# Side-chain swaps in a minibinder against a restriction enzyme domain protein

The target was the Type I restriction enzyme R protein N-terminal domain-containing protein from Bacillales.

Target sequence: MNLNKLNPECYEEFEHETVLTEEDNNVRYQLKVRLKVSSKQGIYINLPLLKKLSKYLQADYKIANPPKDCDAIIIDKDSNIAYLIEMKRSSNASTNERINEQLSAGMKWLEHICFCTDTISGDYRIIKVAVMIESSRRSRSRGQQEGTVIGYDFYRKTGNSLALEFIS

Starting minibinder, 74 residues: SEDRRTKDEILEEFAGNPPAQRRARALLDRLLELKESGEIDDDEDEVQDNMDFIADVVGFEARAAARAAGLPPQ

The predicted pose of the binder on its target:
């Protein structure tokens, strides 16, 4: 990925660990993301900020149904893996269908970014994950009672950290 | 199953699927290694969140394997 072609405000190069920040209704929450142990170098792309810095898109607050995104792309440069990450305040904040729509939109943004940065998105292994930052463990039990979640290709985690070792 | 699941409780959830159970055991053992090396916080809630995550990862992989074998996910 040729980062010289990206606005440096929308990405961070990091070693081993970074912190993702999301804001929802003036509430900030954070996710600590750690690369797998065998990896050293990562790229954090803040998709909402990248979208906001676009000169060709109308501001989200001015339109109905603005273009969707997920919260982050994490590139593991050593393993050539792109993680699409959606952060939710709680497990009750969104349905799995809506989360899937946001992560799928994140894939389209990755394809666009790769096109803009002399990269082939197909060269990345893609892993999708949703993290419920302030989730109640009771909500997890309720989700299990609602039966089988079918047809979604994303991982689901609760807590304020994500070790990529477990999904790589 | 309401707030906290032990390692043995998670493994029992996969008792009917030995490959999945072996995978869950391997990942839970890896979690212990990372905790002891200091690469993951040993805070009780964080450890439990990672254990629950491992169970979800193995469940997801098991469903994907069933689809690849032509079994209905139902």
């Amino acid at each position: 990925m040729n980062l010289n072609k990206l606005n440096p405000e929308c990405y961070e190069e990091f070693e081993h660990e970074t912190v993702l920040t999301e804001e929802d209704n003036n509430v900030r929450y954070q996710l600590k993301v750690r690369l797998k142990v065998s990896s050293k170098q990562g790229i954090y792309i803040n998709l909402p900020l990248l979208k906001k810095l676009s000169k060709y898109l109308q501001a989200d607050y001015k339109i109905a149904n603005p273009p969707k995104d997920c919260d982050a792309i994490i590139i593991d440069k050593d393993s050539n893996i792109a993680y699409l990450i959606e952060m939710k305040r709680s497990s009750n904040a969104s349905t799995n269908e809506r989360i899937n729509e946001q992560l799928s939109a994140g894939m389209k943004w990755l394809e666009h970014i790769c096109f803009c940065t002399d990269t082939i998105s197909g060269d990345y292994r893609i892993i999708k994950v949703a993290v419920m930052i302030e989730s109640s463990r009771r909500s997890r039990s309720r989700g299990q009672q609602e039966g089988t979640v079918i047809g979604y290709d994303f991982y689901r985690k609760t807590g304020n950290s994500l070790a990529l070792e477990f999904i790589s | 199953s309401e707030d906290r699941r032990t390692k043995d409780e998670i493994l029992e959830e996969f008792a009917g699927n030995p490959p999945a159970q072996r995978r869950a055991r391997a990942l839970l053992d890896r979690l212990l290694e990372l905790k002891e090396s200091g690469e993951i916080d040993d805070d009780e809630d964080e450890v439990q969140d990672n254990m629950d995550f491992i169970a979800d990862v193995v469940g997801f992989e098991a469903r994907a394997a069933a689809r690849a074998a032509g079994l209905p996910p139902q």

Every structure and binding outcome described here came from a prediction, not a measurement.

## Helix 3 and the target's Tyr155 and Arg137

The first variant carried F60E, and with this swap the complex was predicted to be far less stable than with the starting design. Phe60, on binder helix 3, had rested against the target's Asp153 and Tyr155. With glutamate there, the binder could not be placed reliably on the target. The swap removed an aromatic ring and would have brought a negative charge near the target's aspartate, so lost packing and repulsion were both plausible causes. Phe60 stayed.

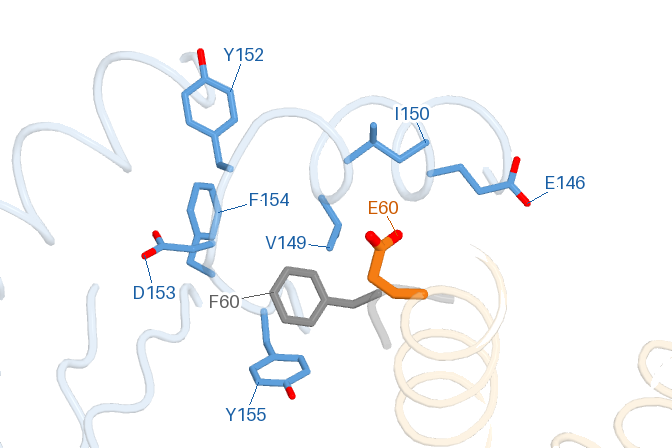
F60E beside target Asp153 and Tyr155, with the old side chain in gray, the new one in orange and target residues in blue. The close-ups each come from a single predicted structure, whose polar contacts are dashed; the text counts only contacts that most of the models share.

The predicted effect of D52G on binding was about neutral. Asp52, on binder helix 3, had formed a salt bridge with target Arg137 and leaned on target Arg140, whereas glycine made no lasting contact. Nearby, binder Asp49 gained packing against target Ser136, and binder Gln48 lost its contact with Arg137. The aspartate at position 52 therefore seemed dispensable in this setting, but the starting design remained the best design so far.

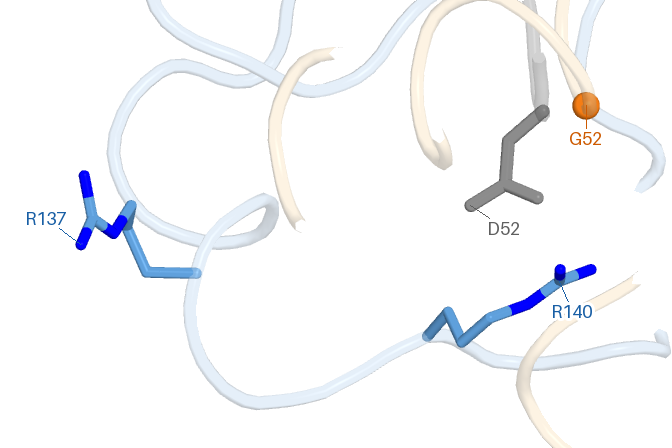
D52G with target Arg137 and Arg140.

## Helices 2 and 3 around the target's Phe166

L31V+E46K was judged likely to be highly detrimental to binding, relative to the starting design. Leu31, on binder helix 2, had packed against target Phe166, and Glu46, on binder helix 3, had hydrogen-bonded to target Ser161. No dependable bound arrangement emerged for the variant. Valine has less reach than leucine and suits a helix less well, while lysine reversed a charge near target Lys157. Either could have done the damage, and neither was kept.

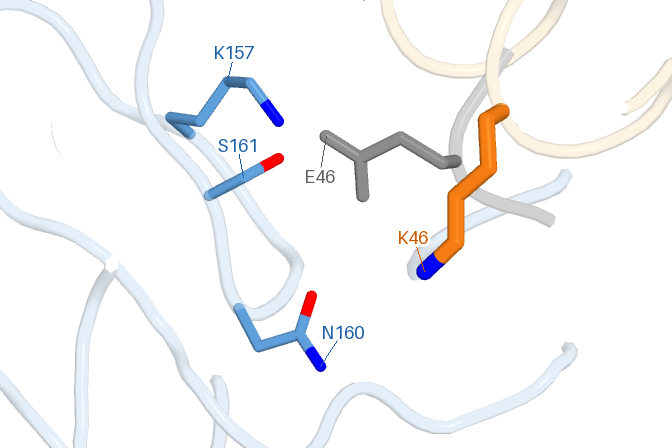
E46K with target Lys157, Asn160 and Ser161.

Once the binder acquired L27F, the modelled complex was much less stable. Leu27, on binder helix 2, had only grazed target Phe166, and the phenylalanine variant had no convincing position on the target. The ring may have been too bulky for the space, or may have disturbed the packing of the binder's own helices. A light contact did not necessarily mean spare room, and the leucine was retained.

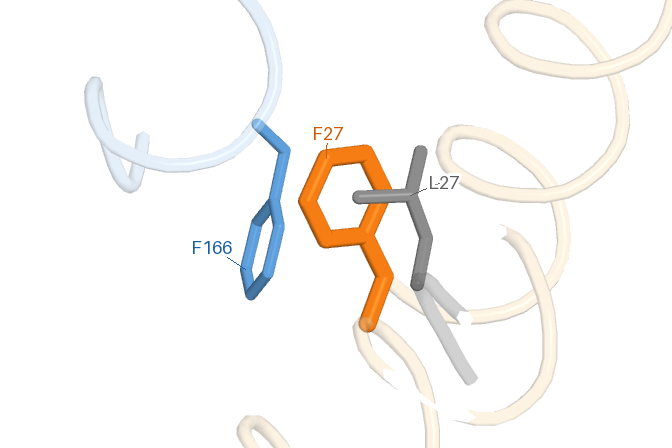
L27F next to target Phe166.

The computed effect of L31M+Q48R on binding was favorable. Binder Met31 lay against target Phe166, as the leucine had. On binder helix 3, Gln48 had packed against target Arg137, but Arg48 only brushed it. Arg137 also lost its salt bridge with binder Asp52 and was no longer close to the like charge of binder Arg4, while binder Phe53 lost contact with target Tyr155.

The flexible methionine may have fitted the target's ring better, or separating Arg4 from Arg137 may have eased repulsion, but neither swap was tested alone. Both were carried forward in the new best design so far.

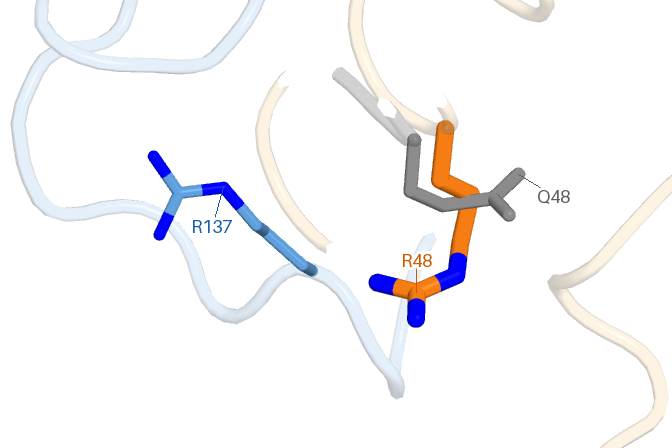
Q48R next to target Arg137.

Relative to that design, D52E was expected to be very harmful to binding. Binder Asp52 by then formed a salt bridge with target Arg140, whereas glutamate, with the same charge and an extra methylene, held no stable contact. Glycine had also given up its contacts, without penalty, so a missing bridge was an incomplete explanation. Perhaps the longer side chain fitted poorly, or the aspartate mattered more after the preceding swaps. Asp52 was kept.

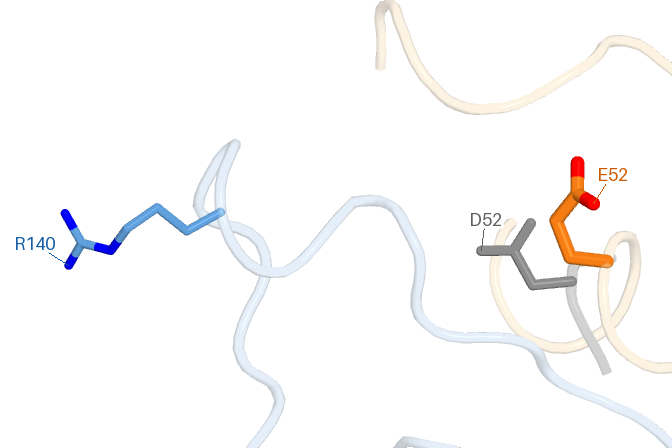
D52E next to target Arg140.

With V57Y+F60N on binder helix 3, the complex was predicted to lose much of its stability. Val57 had sat against the target's Tyr155 and Ile167, and Phe60 against its Asp153 and Tyr155. The variant's placement was too uncertain to read new contacts. Tyrosine may have crowded a site suited to valine, and asparagine, like the earlier glutamate, could not supply an aromatic surface at position 60. The pair was dropped with its separate effects unresolved.

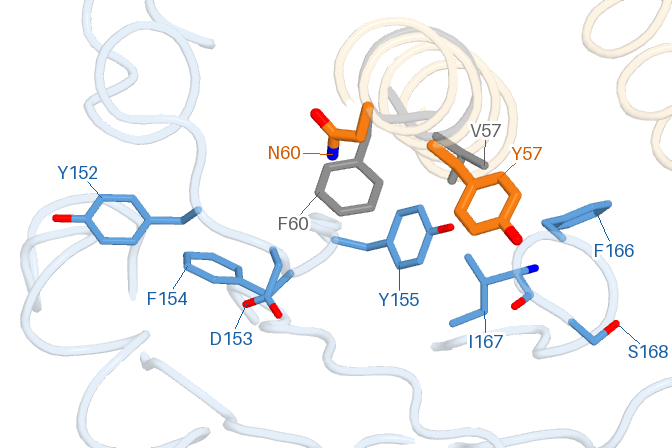
V57Y+F60N laid onto the earlier design's pose, with target Asp153, Tyr155, Phe166 and Ile167.

The modelled effect of R30Q+R48Y on binding was strongly detrimental. Arg30, on binder helix 2, had packed against target Glu165 and formed a salt bridge with it, while binder Arg48 had made only glancing contact with target Arg137. No trustworthy complex was obtained. Neutral glutamine cannot preserve an ion pair, which offered a simple explanation, although the tyrosine could also have contributed. Both arginines stayed.

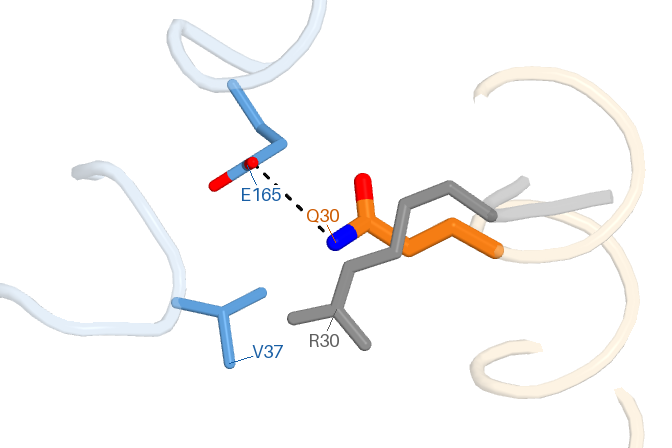
R30Q with target Val37 and Glu165.

L27V+M31I was likely, by the prediction, to bind far more weakly than the best design so far. In that design, binder Leu27 and Met31 both pressed against target Phe166, but the variant found no well-defined position. Valine and isoleucine are still hydrophobic, yet they branch close to the backbone, which alters their reach and restricts them in a helix. The result suggested that shape mattered here as well as hydrophobicity. Neither swap was adopted.

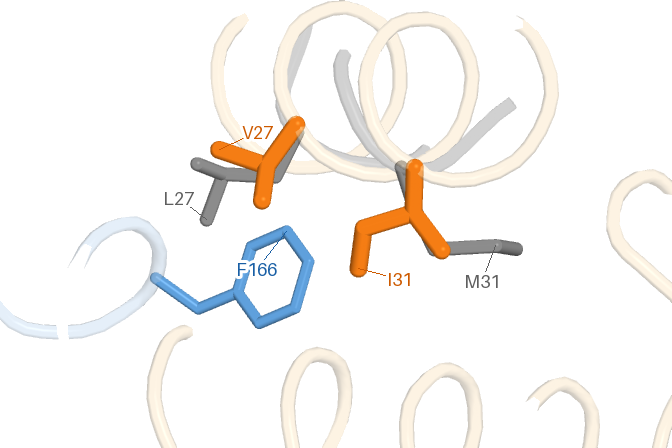
L27V+M31I laid onto the earlier design's pose, beside target Phe166.

When the binder took on S1Y+F53S, the computed complex became far less stable. Ser1, at the binder's N terminus, had made no persistent target contact. Phe53, on binder helix 3, had nestled among the target's Arg156, Lys157, Leu162, Phe166 and Ile167. The variant could not be positioned with confidence. A small polar serine would have left that largely nonpolar space unfilled, making F53S the likelier cause, though it was not isolated. The pair was discarded.

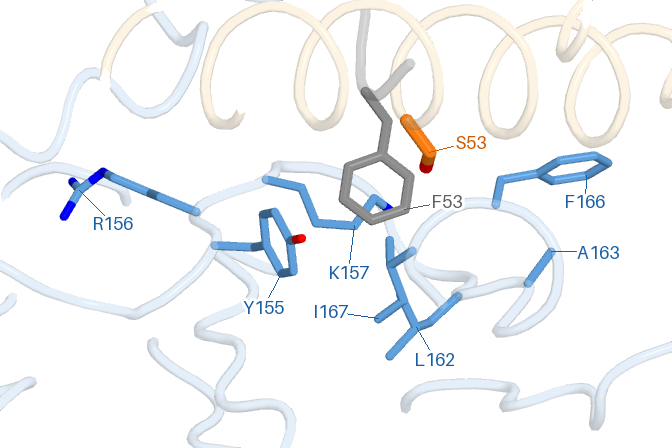
F53S among target Tyr155, Arg156, Lys157, Leu162, Phe166 and Ile167.

## The binder's loop and the polar residues of helix 3

The effect of E39L+G59R on predicted binding was favorable. In the loop between binder helices 2 and 3, Leu39 kept the backbone hydrogen bond to target Arg34 and the packing against target Val37 that glutamate had made. On helix 3, Arg59 lightly touched target Gln145, where glycine had made no regular contact. Salt bridges from binder Asp49 to target Arg137 and from binder Asp52 to target Arg140 disappeared.

Leucine may have been a better neighbor for the target's valine, but the contacts did not clearly explain the gain. Both swaps entered the best design so far.

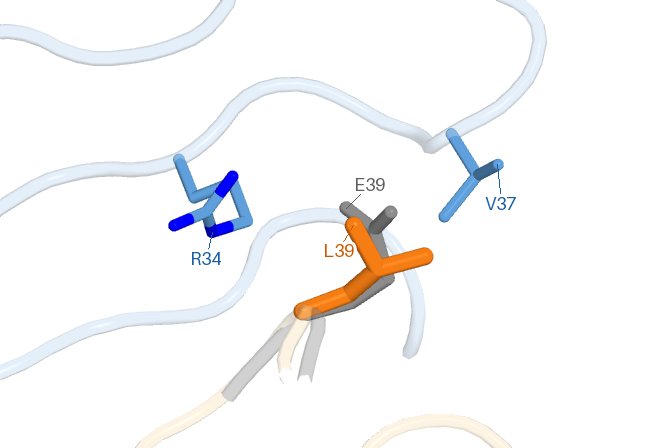
E39L with target Arg34 and Val37.

Against this updated design, D49N was predicted to benefit binding. Asp49, on binder helix 3, had packed against target Thr158. Asparagine preserved that contact and added a hydrogen bond to target Arg140, while binder Glu46 gained a hydrogen bond to the backbone of target Ser161. The aspartate had already lost its salt bridge, so a neutral amide of similar size may have been easier to bury while still able to hydrogen-bond. This variant became the best design so far.

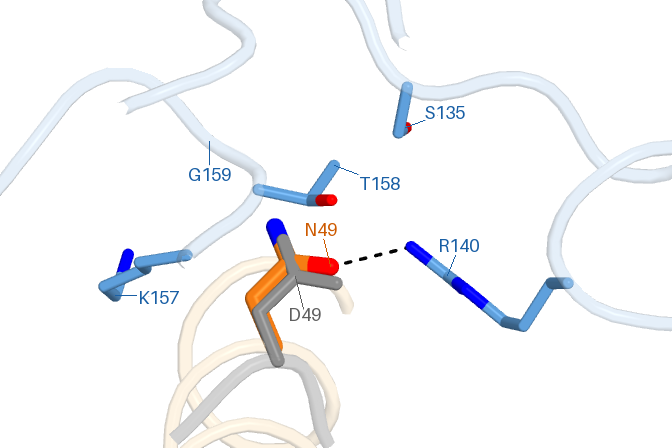
D49N with target Arg140, Lys157 and Thr158.

With D56N added, the complex was expected to be less stable. Asp56, on binder helix 3, had skimmed target Arg156, whereas asparagine skimmed target Ser141 and Gln145. The larger changes lay elsewhere. Binder Asn49 exchanged its hydrogen bond to target Arg140 for bonds to target Lys157 and the backbone of Thr158. Binder Glu46 lost its salt bridge with Lys157 and its bond to the backbone of target Ser161.

The same acid-to-amide swap that had helped at position 49 thus appeared to unsettle the polar network from position 56. Asp56 was retained.

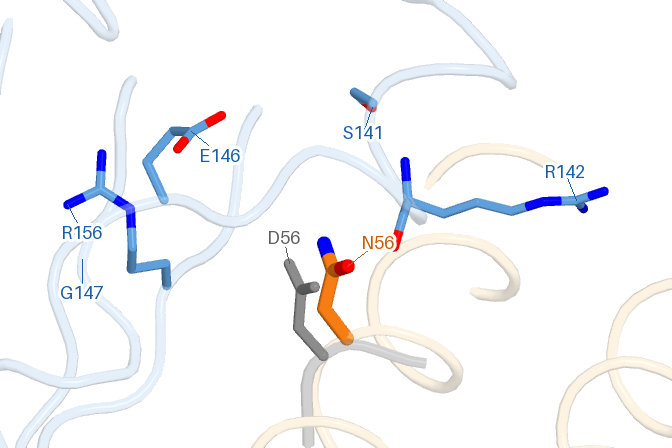
D56N with target Ser141, Arg142 and Arg156.

The computed effect of E61F on binding was severely detrimental. Glu61, on binder helix 3, had only just reached target Tyr155, and the variant gave no reliable binding geometry. So slight a contact did not explain so large a loss. The glutamate may have mattered through its charge, or the ring may have crowded its neighbors. The swap was not kept.

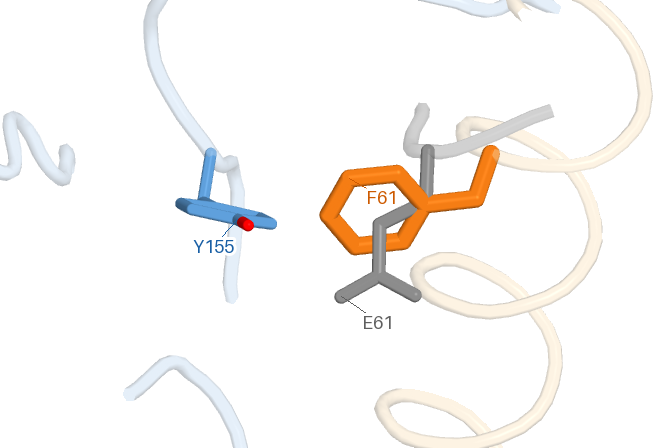
E61F next to target Tyr155.

L39F+E46Q was predicted to be much worse for binding than the best design so far. In the binder's loop, Phe39 preserved the backbone hydrogen bond to target Arg34 and added packing against target Arg34 and Val37. Binder Glu46 had formed a salt bridge with target Lys157, packed against target Ser161, and hydrogen-bonded to that serine's side chain and backbone. Gln46 replaced these with a hydrogen bond to target Asn160, and binder Asn49 lost its bond to target Arg140.

Losing the glutamate's network probably outweighed any extra loop packing. That reading fitted the earlier variant containing E46K, although position 46 was never changed alone. Neither swap was carried forward.

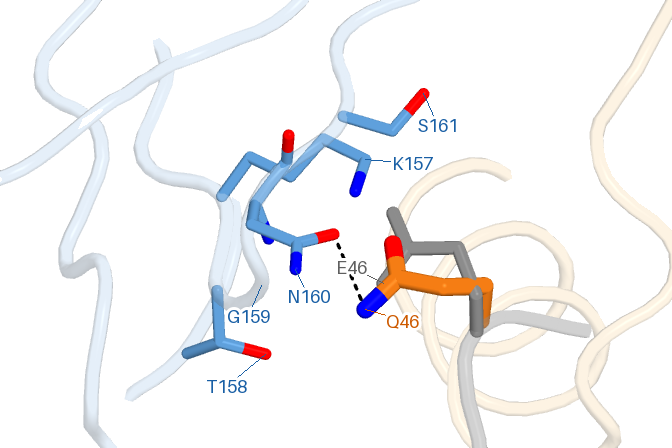
E46Q with target Lys157, Asn160 and Ser161.

## The whole interface

The best design overall carried L31M+E39L+Q48R+D49N+G59R. It was predicted to bind far better than the starting design, and its interface was modelled with confidence.

Final sequence: SEDRRTKDEILEEFAGNPPAQRRARALLDRMLELKESGLIDDDEDEVRNNMDFIADVVRFEARAAARAAGLPPQ

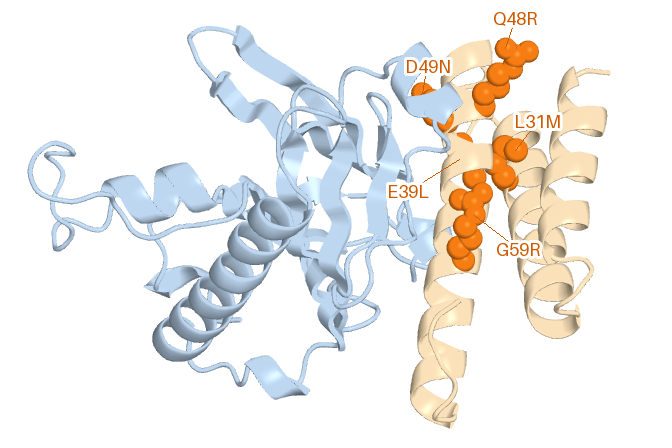
The whole final complex, with the target in pale blue, the binder in pale orange and side chains that differ from the start as orange spheres.

The predictions favored a close hydrophobic fit around target Phe166, supplied by binder Leu27, Met31, Leu34, Phe53 and Ile54, with Asn50 also packing there. Binder Phe53 reached across to target Leu162 and Ile167 and again touched Tyr155, which binder Val57 and Phe60 also covered. The preferred designs kept aromatic rings at binder positions 53 and 60, leucine at 27, methionine at 31 and a compact valine at 57.

Around that core, the predictions favored specific polar partners. Binder Arg30 paired with target Glu165, and binder Glu46 with target Lys157 and Ser161. Target Arg140 met a neutral amide at binder position 49 and a short acid at 52, whose salt bridge was present again in the final model. The binder's loop held target Arg34 through a backbone hydrogen bond at Leu39.

Swaps tested alone argued against phenylalanine at binder positions 27 and 61, glutamate at 52 and 60, and asparagine at 56. Paired swaps suggested, less directly, avoiding valine or isoleucine at 31, a small polar residue at 53, and loss of the original charge at 30 or 46. Overall, predicted binding was best when the hydrophobic core kept nearly its original shape and the polar network beside it stayed intact.